Scientist: The target is an addiction module antidote protein of the HigA family, from Oxalobacteraceae.

Target sequence: MEANMITMHPGEYLFLSYVEPYKISHEELADRLGLPLQVVEGLLAEEIELTAEMAVRLELAFDRSAMSWMDMQAAHDVMQARKKVDTATVRPFVFPVRADAA

Starting minibinder: ESREEKLKKAIVFQLQDLKERIRRLKPDMTKEEYNYLTSMLRDIEEKAQDADADTLKEIMEMLQELEKPVNEVKRKVRRRRRRRRGRRRRR

A model of the two together, with the target as the first chain:
């Protein structure tokens, strides 16, 4: 029954899971990730997308797989796209059931 | 949305993600690997049901600790799959 996916921007997850509970400063995070401060702040503010390179840096820093970070970004992107797609503009294929019942 | 509700959302997301990753690896896991990982997830789920804010932080830490054994099992599964392919291909 858990068909609905809960999604999060990777910046929100990074904040809630690491930055806030461990009180990591933005400067320390940037230093440990080897990224400019403005990039780290953009990610935490959800103003930029997580790239594969950033995902590898997060894997190295937090021992959480780069693929898991990329899956999170992809799920978030799909959920945002679901909000934008007008379902009336898309007509599903409907394949007739071939039967002799009627 | 309160801070507690956001943290609960992150925990539910992480549980869903870990369960899906384990299901994808299951065909090539040992029984012992599968039982270990799923028993830890079950313990976390039970702990999360009526958790207060301090307990939610502990649960997030427990979920983060589970990443290491999941990644190690993934690495072993990949090695098992590669060895099966190598034996059958035989160059």
């Amino acid at each position: 029954m858990e068909a609905n996916m809960i999604t999060m921007h990777p910046g929100e997850y990074l904040f809630l899971s690491y930055v806030e509970p461990y009180k990591i400063s933005h400067e320390e995070l940037a230093d440990r990730l080897g990224l400019p401060l403005q990039v780290v702040e953009g990610l935490l503010a959800e103003e930029i997308e997580l790239t594969a390179e950033m995902a590898v840096r997060l894997e190295l820093a937090f021992d959480r797989s780069a693929m898991s970070w990329m899956d999170m970004q992809a799920a978030h992107d799909v959920m945002q796209a679901r909000k934008k797609v007008d379902t009336a503009t898309v007509r599903p294929f409907v394949f007739p059931v071939r039967a002799d019942a009627a | 949305e309160s801070r507690e509700e956001k943290l609960k959302k992150a925990i539910v997301f992480q549980l869903q993600d870990l369960k899906e990753r384990i299901r994808r690896l299951k065909p090539d896991m040992t029984k012992e690997e599968y039982n270990y990982l799923t028993s830890m997830l079950r313990d976390i789920e039970e702990k999360a049901q009526d958790a207060d804010a301090d307990t939610l932080k502990e649960i997030m830490e427990m979920l983060q600790e589970l990443e290491k054994p999941v990644n190690e099992v993934k690495r072993k599964v990949r090695r098992r799959r590669r060895r099966r392919r190598g034996r059958r291909r035989r160059r």

Colleague: All structures and binding effects here are computed predictions, not experimental findings.

Scientist: Would the binder bind better or worse after Lys57Tyr?

Colleague: Neither; predicted binding is similar. Both side chains, on the binder's third helix, lack a steady target contact. Binder Phe13 and Gln16 gain contacts near the target's N-terminus, without evident benefit. The starting design remains our template, the best so far.

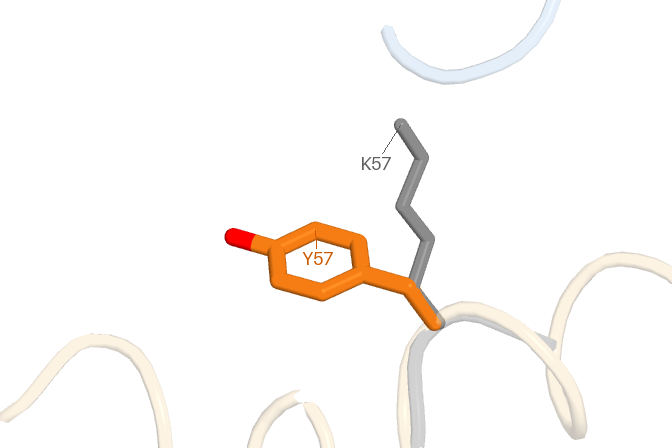
Lys57Tyr, overlaid on the new pose, with the old side chain gray and the new orange; target residues, blue in these close-ups, are too distant to appear. In every panel, a dashed line is a polar contact in that particular model; the discussion ignores those that don't recur across predictions.

Scientist: I'm thinking about Leu7Val, in the first helix. Worth it?

Colleague: Not for binding; no change is expected. Leucine only grazes target Leu16, and the smaller valine does likewise.

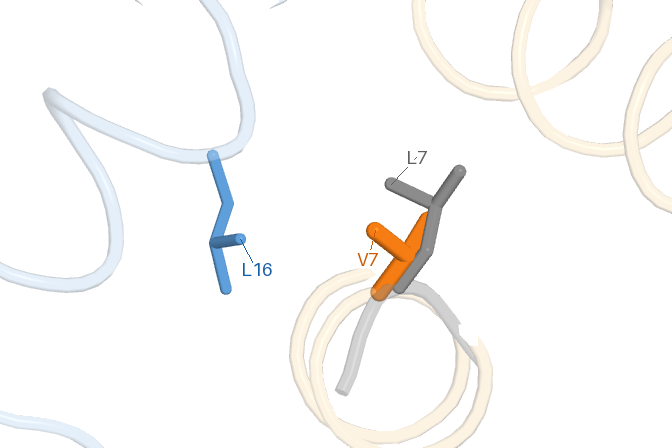
Leu7Val beside target Leu16.

Scientist: Does Asp17Ser strengthen or weaken the complex?

Colleague: Neither, by prediction. Aspartate forms a salt bridge with target Arg64 and a hydrogen bond with target Ser68, while serine merely brushes them. Those exposed polar bonds may gain little over bonding with water.

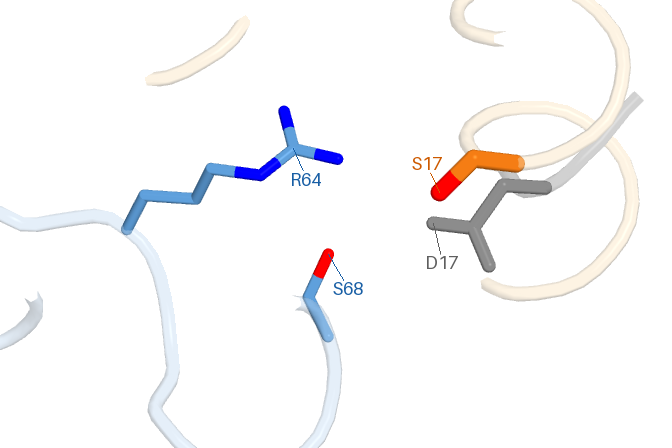
Asp17Ser with target Arg64 and Ser68.

Scientist: Better or worse after Gln16Thr?

Colleague: Binding should be similar. Threonine loses glutamine's faint contact with target Ile6. Binder Lys6 gains a salt bridge to target Glu12, and binder Leu7 settles against target Leu16, but with no net advantage.

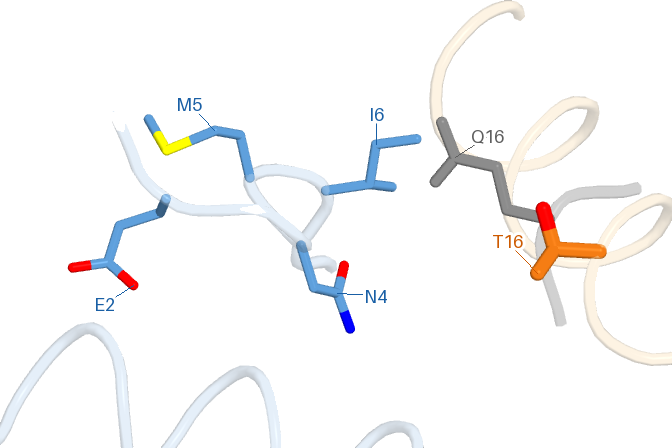
Gln16Thr with target Glu2, Asn4, Met5 and Ile6.

Scientist: Are Ala10Val, Arg21His and Gln64Arg worth making together?

Colleague: Not for binding; no change is predicted. Valine keeps alanine's contact with target Met8 but trades target Tyr13 for Leu16. Histidine removes a positive charge near target Arg64, while the binder's new arginine hydrogen-bonds to target Tyr22, replacing glutamine's packing against Tyr18. Binder Lys9 and Gln14 lose contacts, so gains and losses may cancel.

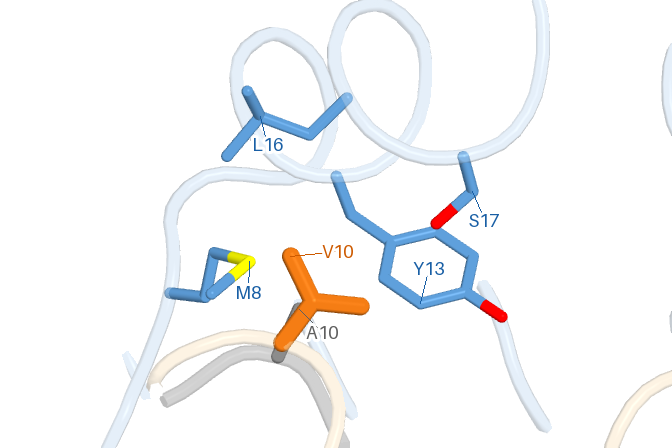
Ala10Val with target Met8, Tyr13, Leu16 and Ser17.

Scientist: Does Glu61Gln strengthen or weaken the complex?

Colleague: It is predicted to do neither. Glutamate skims target Tyr22, and glutamine skims Pro21 and Tyr22, so charge seems unimportant at this edge. Binder Ala10 loses its packing against target Tyr13 without apparent cost.

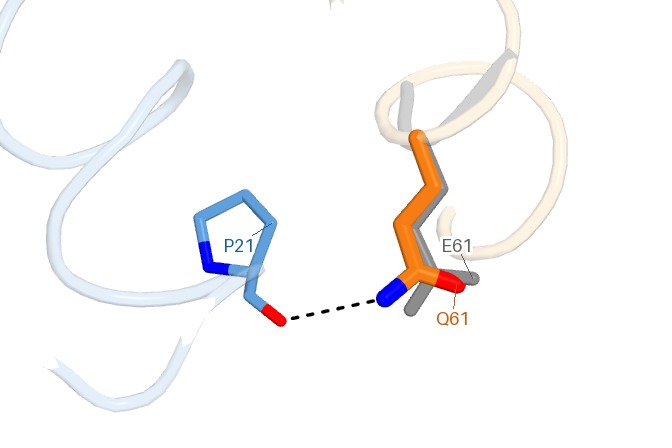
Glu61Gln near target Pro21, with the old binder overlaid on the new pose.

Scientist: Better or worse with Ala10Gln, Glu61Arg and Asn71Gln?

Colleague: Worse, the prediction says, and no reliable binding arrangement emerges. Binder Ala10 nestles against target Met8 and Tyr13, where a long polar chain might fit poorly. Binder Glu61 and Asn71 only brush target Tyr22 and Asp63, respectively, but no single substitution can be blamed.

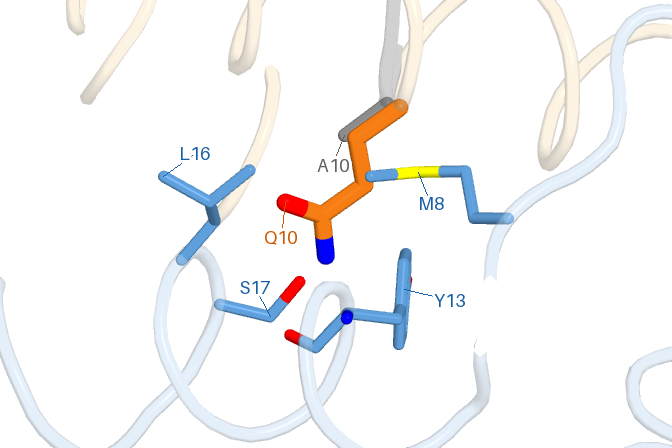
Ala10Gln placed on the template's pose, with target Met8, Tyr13, Leu16 and Ser17.

Scientist: What about Arg3Tyr, Lys6Glu and Leu7Glu? Worth it?

Colleague: Probably not; binding is predicted to fall, and the docking is uncertain. Tyrosine cannot keep binder Arg3's salt bridge with target Glu20. The glutamates replace residues lying near target Glu12 and Leu16, so charge repulsion may contribute too.

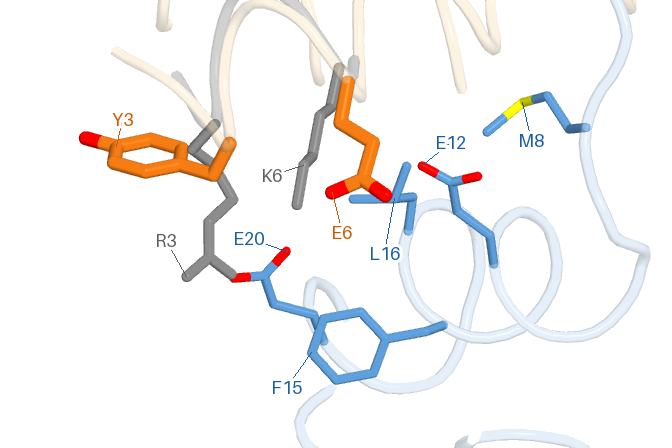
Arg3Tyr and Lys6Glu placed on the template's pose, with target Met8, Glu12, Phe15, Leu16 and Glu20.

Scientist: Does Gln16His strengthen or weaken the complex?

Colleague: Neither, in the prediction. Like threonine, histidine loses the light touch on target Ile6, which again looks dispensable.

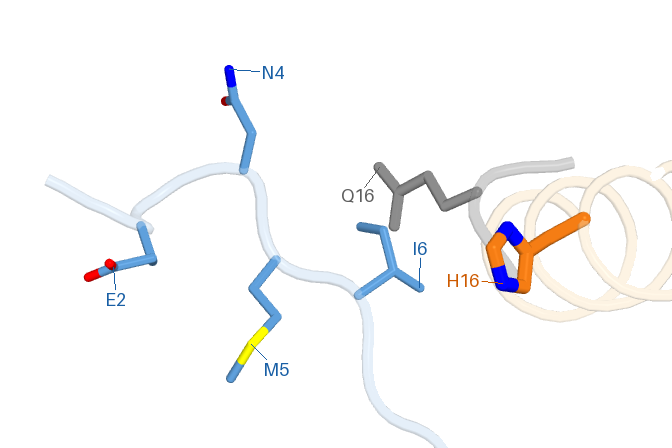
Gln16His with target Glu2, Asn4, Met5 and Ile6.

Scientist: Would binding be better or worse after Leu7Asn?

Colleague: It should be similar. Polar asparagine gives up the glancing contact with target Leu16. Binder Ala10 and Gln14 lose contacts while binder Phe13, Gln16 and Arg24 gain some, perhaps compensating. The template is still the starting design.

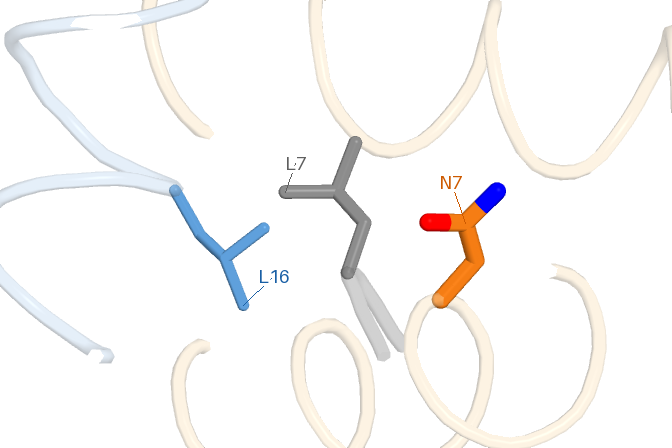
Leu7Asn beside target Leu16.

Scientist: I'm considering Glu67Asn, in the third helix. Worth it?

Colleague: Probably, yes. A large gain in binding is predicted. Glutamate's salt bridge with target Arg64 gives way to a hydrogen bond from the shorter, neutral asparagine to target Tyr22.

The first helix changes contacts too. Binder Phe13 now packs against target Thr7 and Met8, and binder Lys6 pairs with target Glu12. Binder Ala10 loses target Tyr13, and binder Gln14 loses its hydrogen bonds to target Tyr13 and Arg64. I infer that the binder seats more favorably overall. This variant becomes the template.

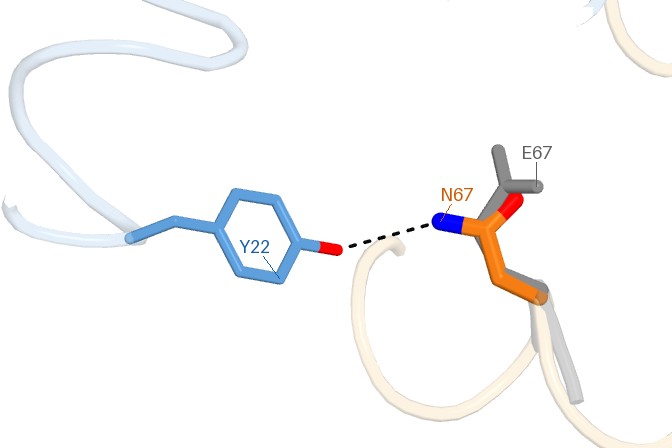
Glu67Asn with target Tyr22, with the old binder overlaid on the new pose.

Scientist: Does Met60Tyr strengthen or weaken that complex?

Colleague: It weakens the modelled complex. Methionine lightly touches target Leu16, Ser17 and Pro21. Tyrosine packs against Leu16 and Pro21 and hydrogen-bonds to Leu16's backbone, but binder Gln14 loses its packing against target Ser17. The rigid ring may disturb the neighboring fit despite its added contacts.

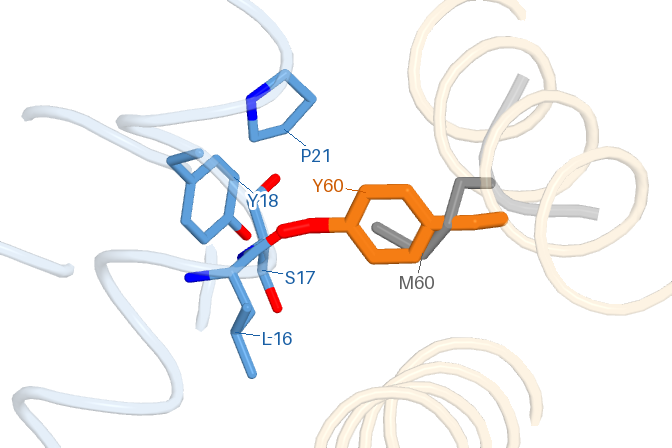
Met60Tyr with target Leu16, Ser17, Tyr18 and Pro21.

Scientist: Better or worse after Lys6Ala, Leu7Phe and Gln64Asp?

Colleague: Much worse, by prediction, with no trustworthy arrangement. Alanine cannot keep the salt bridge with target Glu12, phenylalanine adds bulk where leucine rests on target Leu16, and aspartate puts charge where glutamine lies against target Tyr22. Any of these could contribute.

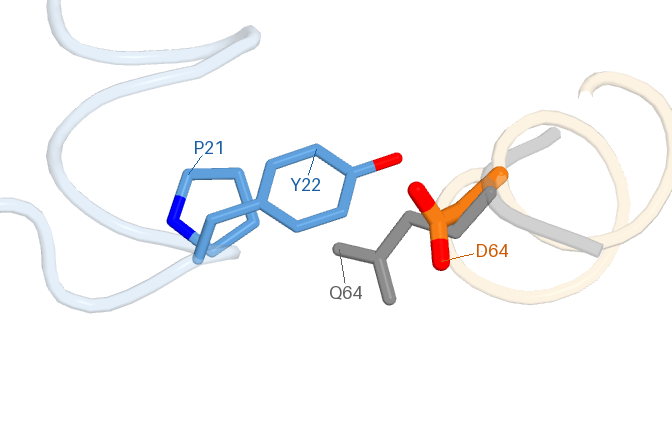
Gln64Asp placed on the template's pose, with target Pro21 and Tyr22.

Scientist: Are Gln14Ser, Asp17Asn and Gln64Met worth making?

Colleague: Probably, yes; binding is predicted to improve. Binder Gln14 packs against target Tyr13 and Ser17 and hydrogen-bonds to Ser17, whereas serine bonds to Tyr13. Asparagine keeps aspartate's packing against target Arg64 and adds a hydrogen bond to target Asp63's backbone. Methionine extends glutamine's contact with target Tyr22 to Pro21, plausibly suiting those rings with its nonpolar chain.

Binder Ala10 also regains target Tyr13. The credit cannot be divided, and all three enter the template.

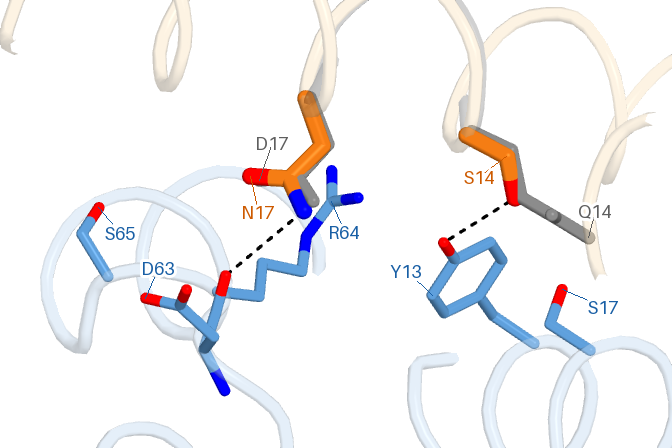
Gln14Ser and Asp17Asn with target Tyr13, Ser17, Asp63, Arg64 and Ser65.

Scientist: Do Ala10Met, Met60Trp and Met64Tyr strengthen or weaken the complex?

Colleague: They are predicted to weaken it greatly, leaving its geometry uncertain. All add bulk: at binder Ala10 against target Met8, Tyr13 and Leu16, at binder Met60 beside target Leu16, Ser17 and Pro21, and at binder Met64 against target Pro21 and Tyr22. Crowding is plausible, though I cannot say where.

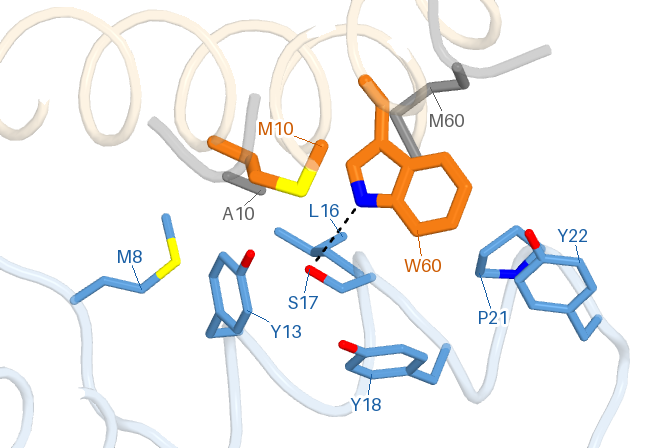
Ala10Met and Met60Trp with target Met8, Tyr13, Leu16, Ser17, Tyr18, Pro21 and Tyr22.

Scientist: Better or worse after Lys74Arg, Arg80Val and Arg90Pro?

Colleague: Better, according to the prediction. Arginine keeps lysine's salt bridge with target Asp63 and adds packing, perhaps through its broad, flat tip. Binder positions 80, in the third helix, and 90, in the tail, have no steady target contact before or after, so contacts cannot explain any part they play. All three carry forward.

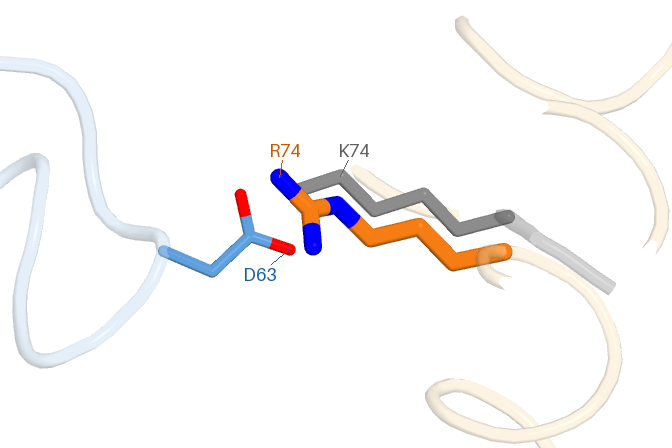
Lys74Arg with target Asp63.

Scientist: I'm thinking about Met60Leu. Worth it?

Colleague: Probably not; binding is predicted to fall sharply. Leucine presses on target Leu16 and Ser17, which methionine only brushes. Binder Glu61 and Met64 gain packing, but binder Phe13 loses a backbone hydrogen bond with target Arg64, and binder Arg21 loses its salt bridge and packing with target Asp63. Like a ring, a branched chain may shift the binder where flexible methionine yields.

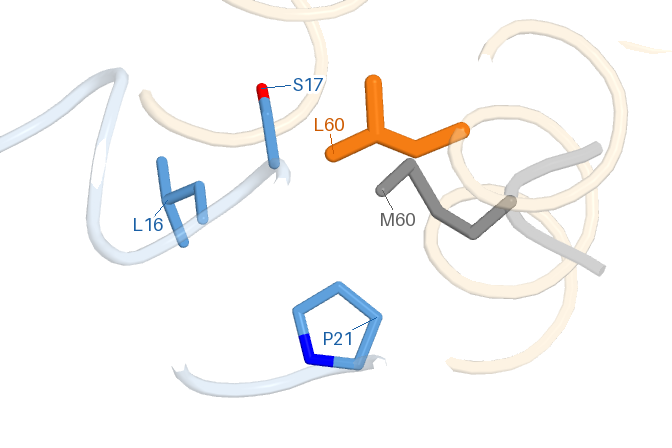
Met60Leu with target Leu16, Ser17 and Pro21.

Scientist: Do Asp43Ala, Met60Tyr and Lys68Ala strengthen or weaken the complex?

Colleague: They weaken predicted binding. Binder positions 43, in the second helix, and 68, in the third, have no steady target contact either way. Tyrosine now only skims target Leu16 and Ser17, missing Pro21. It is the likeliest cause, given its earlier result alone, though the alanines could matter.

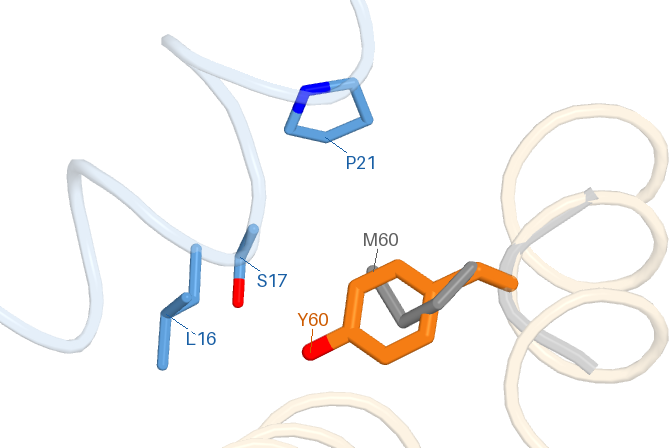
Met60Tyr with target Leu16, Ser17 and Pro21.

Scientist: Which design is best overall?

Colleague: The template carrying Gln14Ser, Asp17Asn, Gln64Met, Glu67Asn, Lys74Arg, Arg80Val and Arg90Pro. It has a confidently modelled interface and far better predicted binding than the starting design.

Final sequence: ESREEKLKKAIVFSLQNLKERIRRLKPDMTKEEYNYLTSMLRDIEEKAQDADADTLKEIMEMLMELNKPVNEVRRKVRRVRRRRRGRRRPR

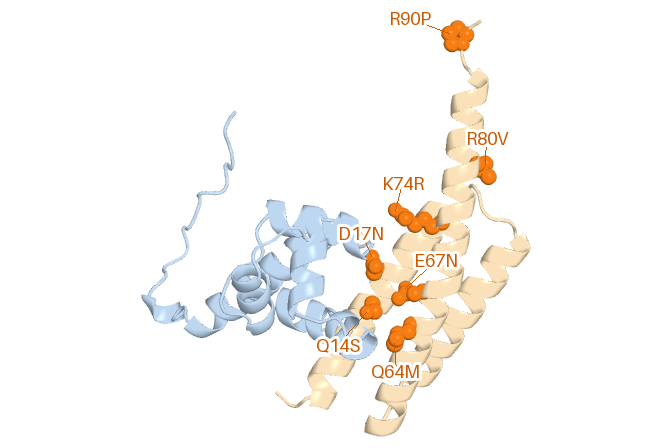
The final complex, with the target pale blue, the binder pale orange and the substituted side chains as orange spheres.

Scientist: What does this target want from a binder?

Colleague: The predictions favor a nonpolar center on the first helix: aromatic Phe13 against target Ile6, Thr7, Met8, Tyr13 and Met72, with small Ala10 alongside. Binder Leu7, Lys9 and Val12 add packing, while compact, polar Ser14 and Asn17 meet target Tyr13 and Arg64.

On the third helix, they favor neutral Asn67 bonding to target Tyr22, the clearest single gain, with flexible methionines at 60 and 64. Around the rim, positive side chains meet the target's acids: binder Arg3 with Glu20, Lys6 with Glu12, and Arg21 and Arg74 with Asp63.

They argue against leucine or aromatic rings at binder position 60. More tentatively, since these substitutions come in groups, avoid long chains at 10, aspartate or tyrosine at 64, and removing the positive charges at 3 and 6.